Scientist: The binder covers a patch of exposed strands, with neighbouring loops and a helix, on a RidA family protein from Gammaproteobacteria.

The target is: MTIDRYGLVNEPGRPCMSLALATDCWMTVCATAPERVPDVADQTRQVLDILDYYLEESGVSMDDGLLTAMVWLKDITDYAAMNDVWNDWIGERSAPVRCCLQANMARPEMLVEIKLIAAR

The starting minibinder is: MQKLTKETLRAAFAEAADEDSDKNVWYEKETPSGKTYYFEINPSSKNPLGRKIMIAELEAMIDAMDAQ

Co-folded model of the target and the binder:
């Protein structure tokens, strides 16, 4: 079994981490928005664009490869705005099993974080 | 709003699988220290592997919250 790692971060003041990794059978990716504008819909679009990049790098089927999603929101009243962007992004895909919850975020400007697990 | 427990979680996923229907369910969970979390869960009747993974992740999260 091999493990492919993507989006390596090794910079002062940031955690050492990979944004994504993949085995032969599955991958996982987790992201927040790089540009922390005070607009959850904008941050959600940025996160989903990053997730798409690594889903593609990992060879995940865009139609039915998604397995689970975890969505963390700083403020649960942002659910509708996040969910509109999410539903548009899902489009014709088979949706993953999803859990959305409110959580304290690592930085006050972070409005949303999303983790996926997908089959490859 | 339901309380999130391993039993209510597994019941929701079993119901979604049996009825071949998807619906979002809202839960709350209170930790021993008194903090309350709110969850929206979409079990997805068409994704059996995703259900197994999510149940495992959420049960681990329930255990971690019970330790708070």
């Amino acid at each position: 079994m091999t493990i492919d790692r993507y989006g390596l971060v090794n910079e002062p003041g940031r955690p050492c981490m990979s944004l994504a990794l993949a085995t032969d059978c599955w991958m996982t990716v987790c992201a927040t928005a790089p540009e922390r504008v005070p607009d959850v819909a904008d941050q959600t679009r940025q996160v989903l664009d990053i997730l798409d990049y690594y889903l593609e790098e990992s060879g995940v089927s865009m139609d039915d490869g998604l397995l689970t999603a975890m969505v963390w929101l700083k403020d649960i009243t942002d659910y509708a705005a996040m969910n509109d962007v999410w539903n548009d992004w899902i489009g014709e895909r088979s949706a993953p099993v999803r859990c959305c919850l409110q959580a304290n975020m690592a930085r006050p400007e972070m409005l949303v974080e999303i983790k996926l697990i997908a089959a490859r | 709003m339901q309380k999130l427990t391993k039993e209510t979680l597994r019941a929701a996923f079993a119901e979604a699988a049996d009825e071949d229907s998807d619906k979002n369910v809202w839960y709350e969970k209170e930790t021993p220290s008194g903090k309350t979390y709110y969850f929206e869960i979409n079990p997805s009747s068409k994704n059996p592997l995703g259900r197994k993974i999510m149940i495992a992740e959420l049960e681990a999260m329930i255990d971690a919250m019970d330790a708070q």

How does it sit?

Colleague: Its second strand pairs with the target strand running from Val97 to Gln102, and its second helix lies across the adjoining sheet. All structures and binding outcomes here are computed, not measured. Each design mutates the incumbent, the best binder so far, and replaces it only by doing better.

Scientist: Does I41D/M54A outperform the incumbent?

Colleague: No, it is predicted to underperform badly, with no reliable pose. Binder Ile41, on the pairing strand, rests on target Cys99, while helical Met54 spans target Thr68, Val97, Arg98 and Cys99. Adding charge and removing bulk probably spoil this largely nonpolar contact.

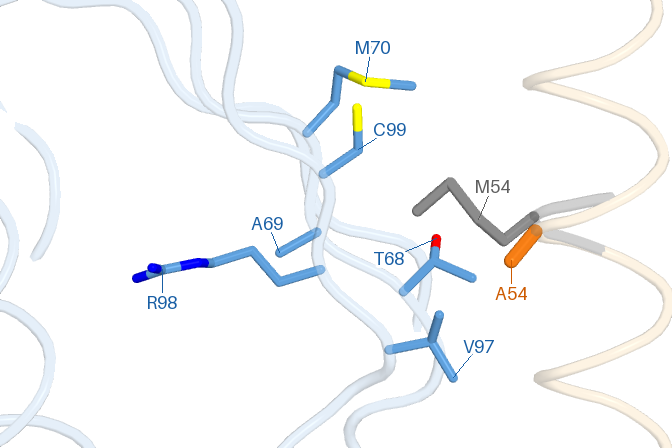
M54A overlaid on the incumbent's pose near target Val97 and Cys99, with the old side chain gray, the new orange and target residues blue. In every panel, a dashed line is a polar contact in that particular model; the text counts only contacts that most of the models share.

Scientist: Does Y38D/I53S hold on as well as before?

Colleague: No, its predicted hold is far weaker, and its placement uncertain. The binder's strand residue Tyr38 only grazes the target, but helical Ile53 covers target Thr68 and Ile117. Small, polar serine would likely leave them exposed, though either mutation could be responsible.

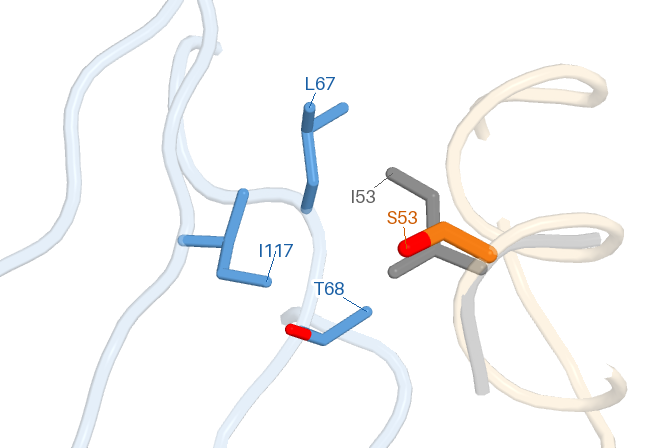
I53S overlaid near target Thr68 and Ile117.

Scientist: How does K35R/E40L fare?

Colleague: Far worse in the prediction, without a settled pose. Binder Lys35 just brushes target Asn104, and arginine keeps its charge. The likelier cause is losing strand residue Glu40, which forms a salt bridge with target Arg98 and a hydrogen bond with target Tyr79. Leucine's side chain can do neither.

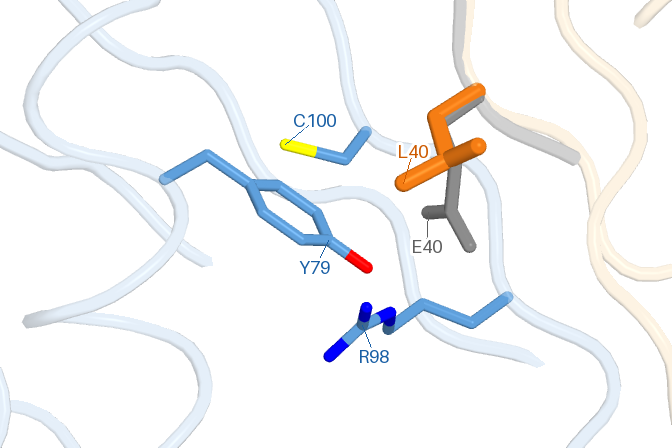
E40L overlaid near target Tyr79 and Arg98.

Scientist: Does R51Y/M54D beat the incumbent?

Colleague: No, it is predicted to fall far short, with no dependable pose. The binder's helical Arg51 hardly reaches target Val97. Aspartate in place of Met54 would bury a charge near target Cys99, which is usually costly.

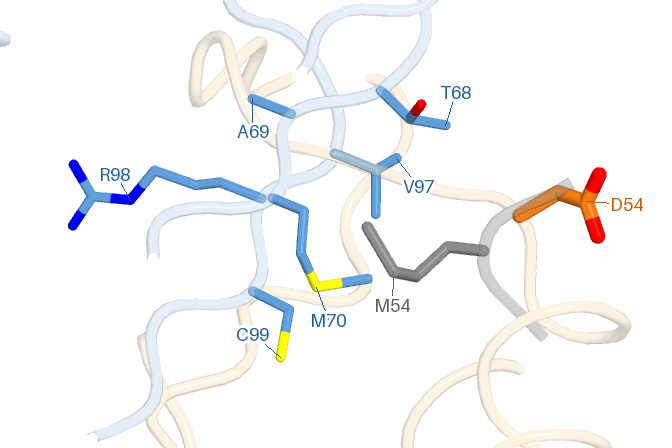
M54D overlaid near target Val97 and Cys99.

Scientist: Does E40N/R51K keep its grip?

Colleague: No, the modelled grip weakens and the pose is uncertain. Lysine preserves the charge at binder position 51. Asparagine is shorter than Glu40 and neutral, so polarity alone may not satisfy target Arg98.

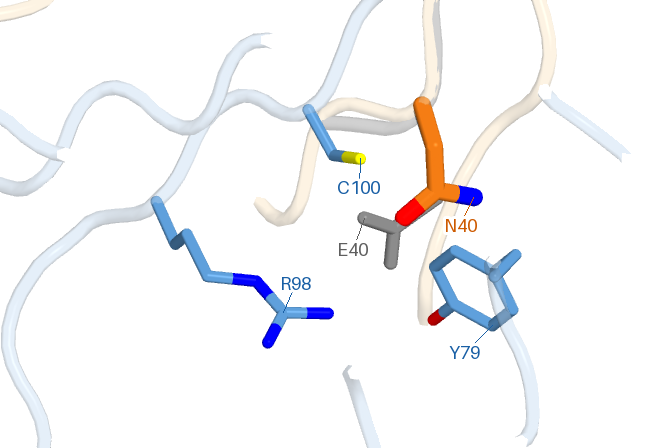
E40N overlaid near target Tyr79 and Arg98.

Scientist: How does E40L/M61I compare?

Colleague: Predicted binding is far worse, with no clear placement. The binder's helical Met61 rests on target Met70, and isoleucine keeps that position hydrophobic. Leucine again removes the Glu40 salt bridge, which could explain the loss by itself.

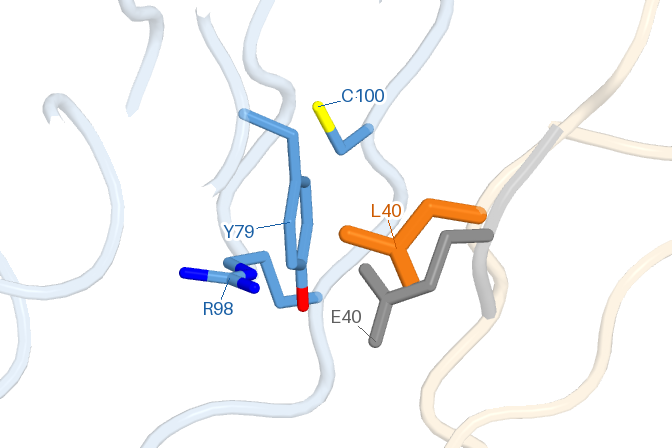
E40L overlaid beside target Tyr79, Arg98 and Cys100.

Scientist: Does I53Y/M54I do better?

Colleague: No, it is expected to underperform, and its pose is unreliable. Both helix positions stay largely hydrophobic but change shape. A ring may fit poorly against target Thr68 and Ile117, and branched isoleucine may lack methionine's reach toward target Cys99.

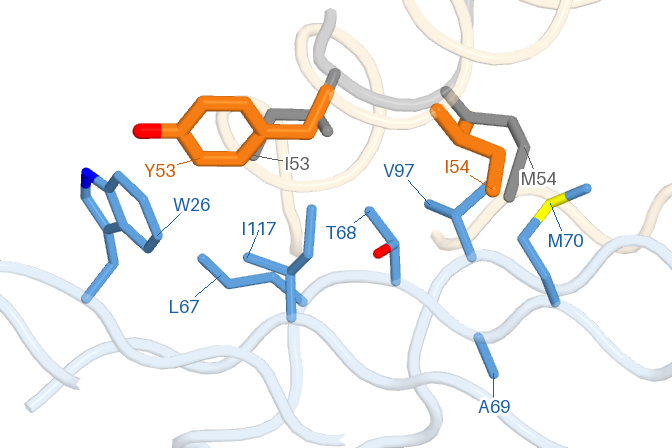
I53Y/M54I near target Thr68, Val97 and Ile117.

Scientist: Does R51L/I53Y hold on as well?

Colleague: No, less well in the prediction, again without a firm pose. Leucine replaces an arginine that scarcely meets target Val97. Tyrosine at binder position 53 recurs, which suggests a poor fit without isolating it.

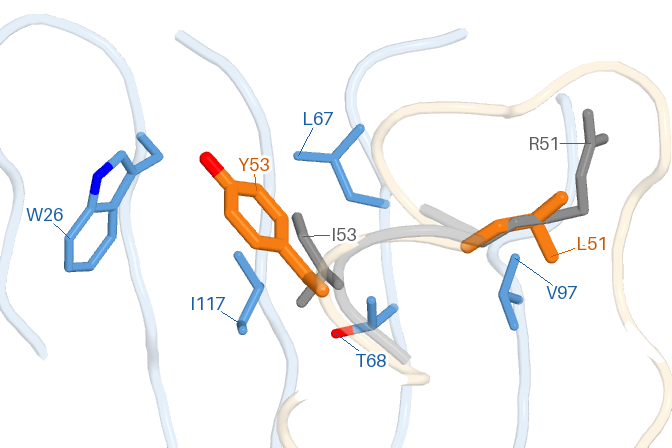
R51L/I53Y near target Thr68, Val97 and Ile117.

Scientist: How does Q2K/Y27F fare?

Colleague: Better, by prediction, so it becomes the incumbent. Binder position 2 is near the chain's start and position 27 is on the first strand. Neither touches the target steadily before or after, so contacts don't explain the gain.

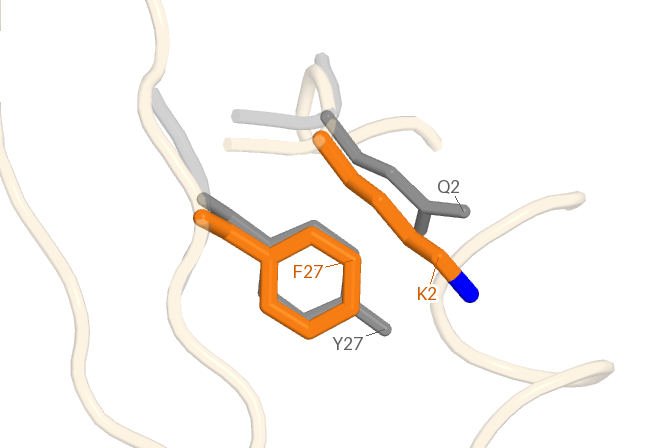
Q2K/Y27F, with no target residue close enough to draw.

Scientist: Does E40Q/M54R outperform this incumbent?

Colleague: No, it is predicted to do far worse, with no trustworthy pose. Glutamine keeps the length of binder Glu40 but drops its charge. Arginine puts a positive charge where binder Met54 touches target Met70, Val97 and Cys99. Either could be damaging.

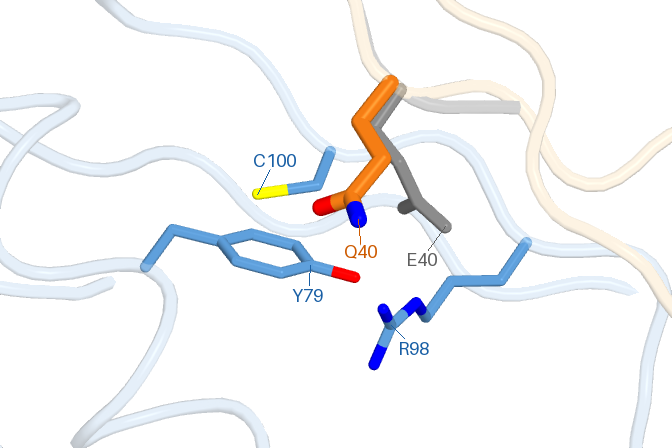
E40Q overlaid near target Tyr79 and Arg98.

Scientist: Does N47H/L58A keep its hold?

Colleague: No, the computed hold is much weaker and the pose unresolved. The binder's loop residue Asn47 hydrogen bonds to the backbone of target Leu66 and Leu67, a geometry histidine may not match. Replacing helical Leu58 with alanine probably leaves a gap over target Cys99.

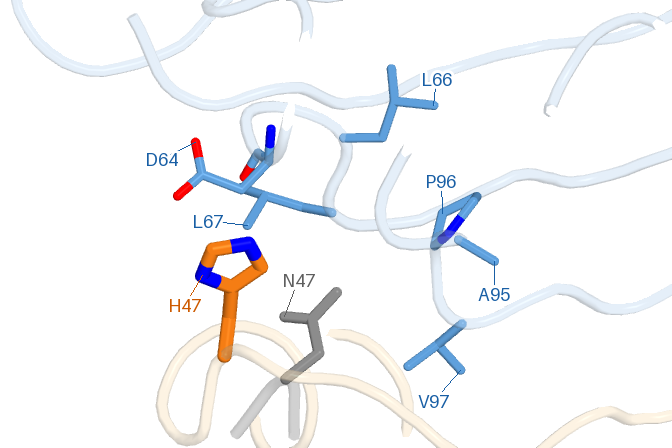
N47H overlaid near target Leu66, Leu67 and Val97.

Scientist: How does P43D/L58G compare?

Colleague: Far worse in the model, with no convincing placement. Binder Pro43 only skims target Val97 but may stiffen its loop. Glycine removes the side chain of Leu58 from target Cys99 and tends to destabilize helices.

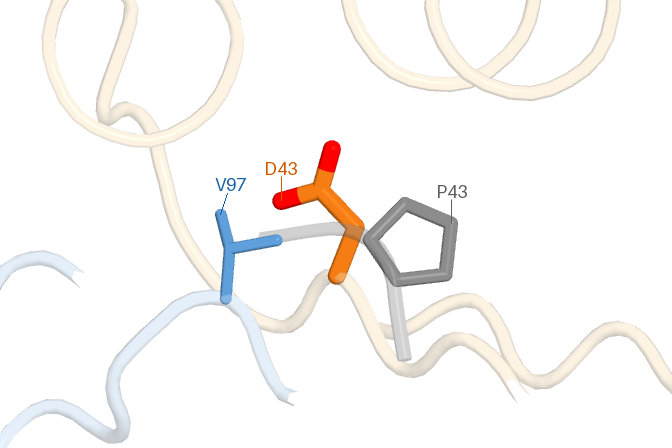
P43D near target Val97.

Scientist: Does F39D/G50E beat the incumbent?

Colleague: No, it is predicted to trail far behind, with no stable pose. The binder's strand residue Phe39 lies against target Leu101, and helical Gly50 sits close to target Leu67, Thr68 and Val97. Both mutations bring charge to mostly nonpolar surface, and glutamate may also crowd it.

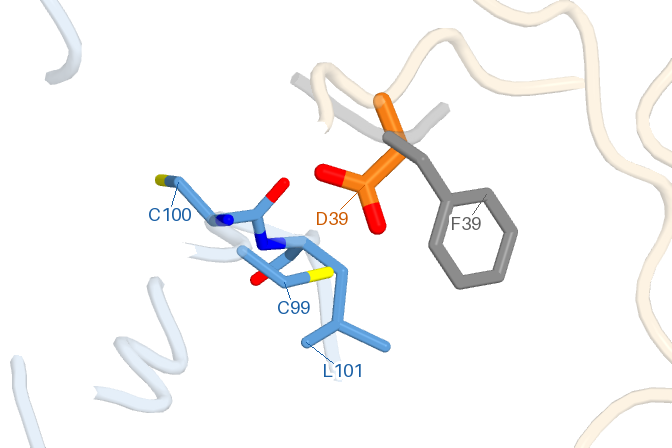
F39D overlaid near target Leu101.

Scientist: Does I41T/N42D hold on as well?

Colleague: No, it is predicted to hold less well. Binder Thr41 keeps the contact with target Cys99 and adds a hydrogen bond to the backbone of target Arg98. But Asp42 hardly touches that arginine, losing the hydrogen bonds of Asn42, including its strand pairing. Binder Ser44 and Asn47 also leave target Val97, so the loop seems to shift.

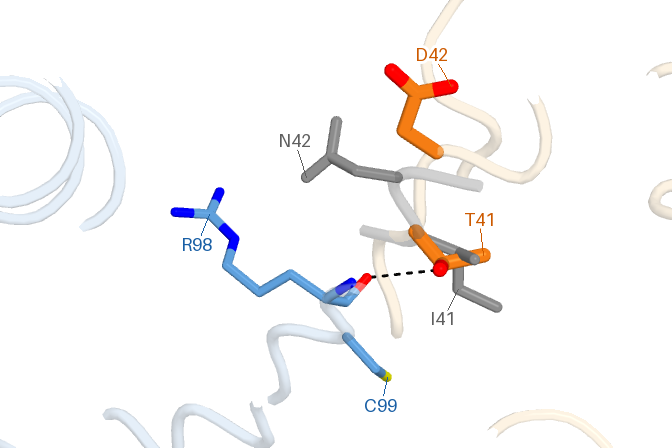
I41T/N42D near target Arg98 and Cys99.

Scientist: How does Y37S/I53T fare?

Colleague: Far worse by prediction, with an uncertain pose. The binder's strand residue Tyr37 lightly touches target Gln102. Threonine is branched like Ile53 but smaller and more polar, so it may cover target Ile117 poorly.

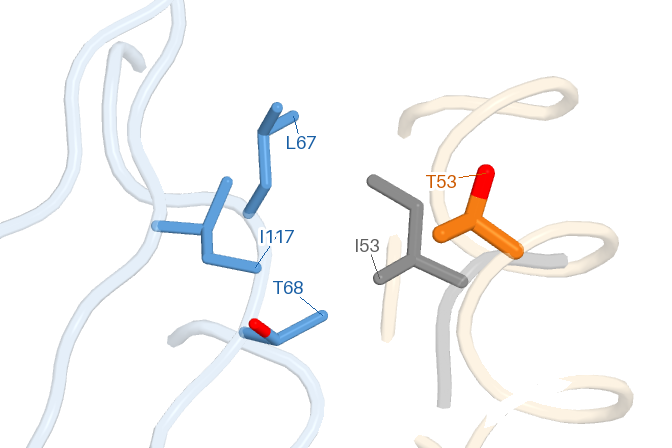
I53T overlaid near target Thr68 and Ile117.

Scientist: Does S44V/R51M outperform the incumbent?

Colleague: Yes, it is predicted to, and it takes over. Binder Val44 keeps the loop's contact with target Val97, and Met51 now settles against that valine, which arginine only grazed. Binder Asn42 also gains packing against target Arg98. A more hydrophobic surround for target Val97 plausibly helps, though neither mutation is isolated.

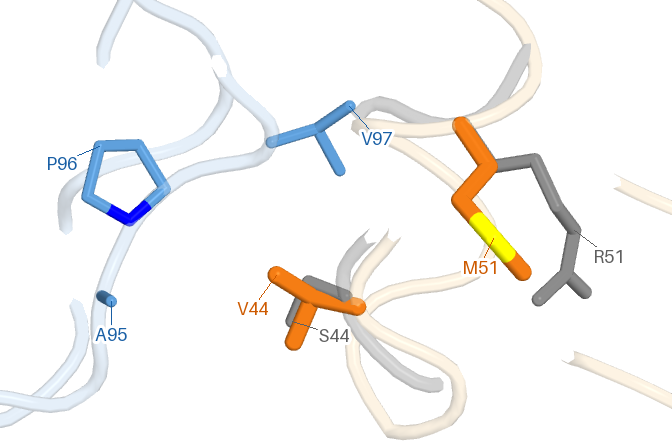
S44V/R51M near target Pro96 and Val97.

Scientist: Does L58V/M61I still hold on as well?

Colleague: Yes, and even better in the prediction, making it the incumbent. Binder Val58 stays on target Cys99, while Ile61 engages target Met70 and Leu101, which Met61 only brushes in the preceding incumbent. Binder Tyr38 gains strand pairing with target Gln102 and contact with target Ile76, and binder Glu57 reaches target Met70. Binder Asn47 loses its bond to target Leu66, and binder Met54 leaves target Thr68. The helix may be reseating, and the earlier loss with M61I probably reflects E40L.

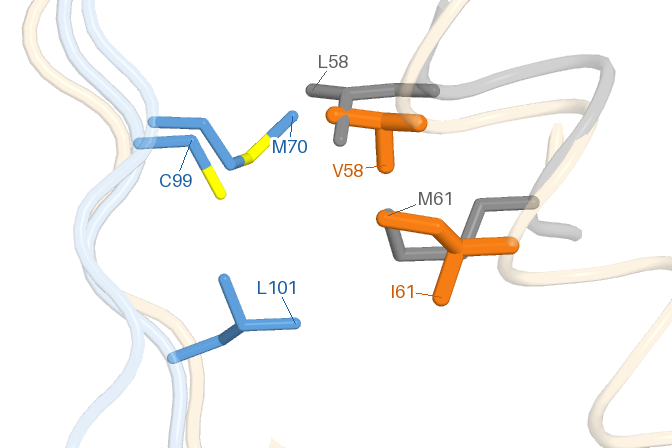
L58V/M61I near target Met70, Cys99 and Leu101.

Scientist: How does Y37T/M54R compare?

Colleague: Predicted binding is far worse, with no reliable pose. Binder Tyr37 now lies against target Gln102 and hydrogen bonds to target Asn104, probably beyond threonine's reach. Arginine again brings charge to the spot Met54 fills, beside the positive target Arg98.

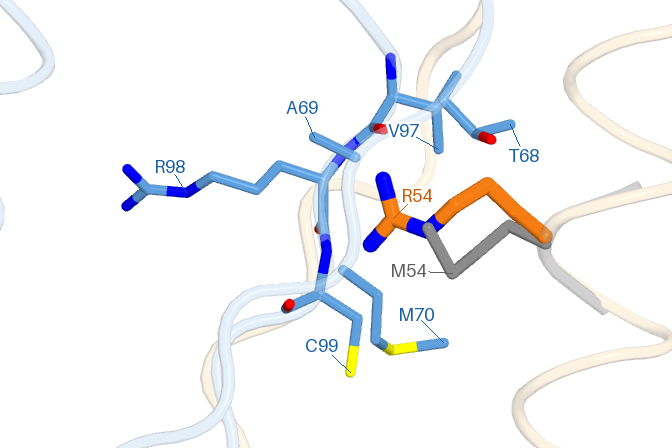
M54R overlaid near target Val97, Arg98 and Cys99.

Scientist: Does D20G/E57L outperform the incumbent?

Colleague: No, it is predicted to underperform badly. Binder loop position 20 has no steady target contact either way. On the helix, Leu57 still touches target Met70 but loses the salt bridge from Glu57 to target Lys115. That is the likelier cause, though glycine could also loosen the fold.

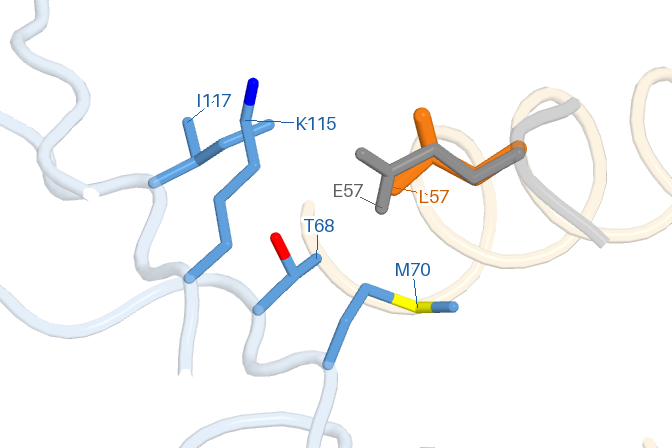
E57L near target Met70 and Lys115.

Scientist: Which design is best overall?

Colleague: The one carrying Q2K/Y27F/S44V/R51M/L58V/M61I, with a confidently modelled interface and far better predicted binding than the start.

Its sequence is: MKKLTKETLRAAFAEAADEDSDKNVWFEKETPSGKTYYFEINPVSKNPLGMKIMIAEVEAIIDAMDAQ

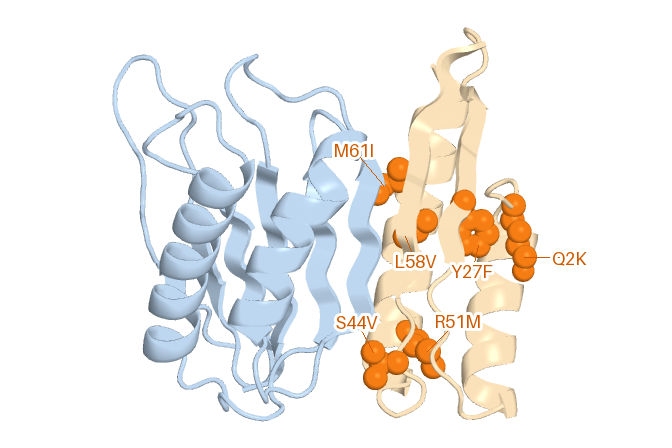
The final complex, with the target pale blue, the binder pale orange and the mutated side chains as orange spheres.

Scientist: What does this target want from a binder?

Colleague: The predictions favor a strand that pairs through binder Tyr38, Glu40 and Asn42, with hydrophobic Phe39 and Ile41 covering target Leu101 and Cys99. They favor binder Val44 and Met51 around target Val97, Met54 and Val58 over target Cys99, Ile53 on target Thr68, and Ile61 against target Met70 and Leu101.

For polar contacts, they favor glutamates at binder positions 40 and 57, facing target Arg98 and Lys115, with binder Asn47 bonding to the target backbone and binder Tyr37 reaching target Asn104. They disfavor neutralizing those glutamates, putting charge in the hydrophobic patch, and shrinking its side chains to alanine or glycine. Because the mutations come in pairs, each single-position preference remains an inference.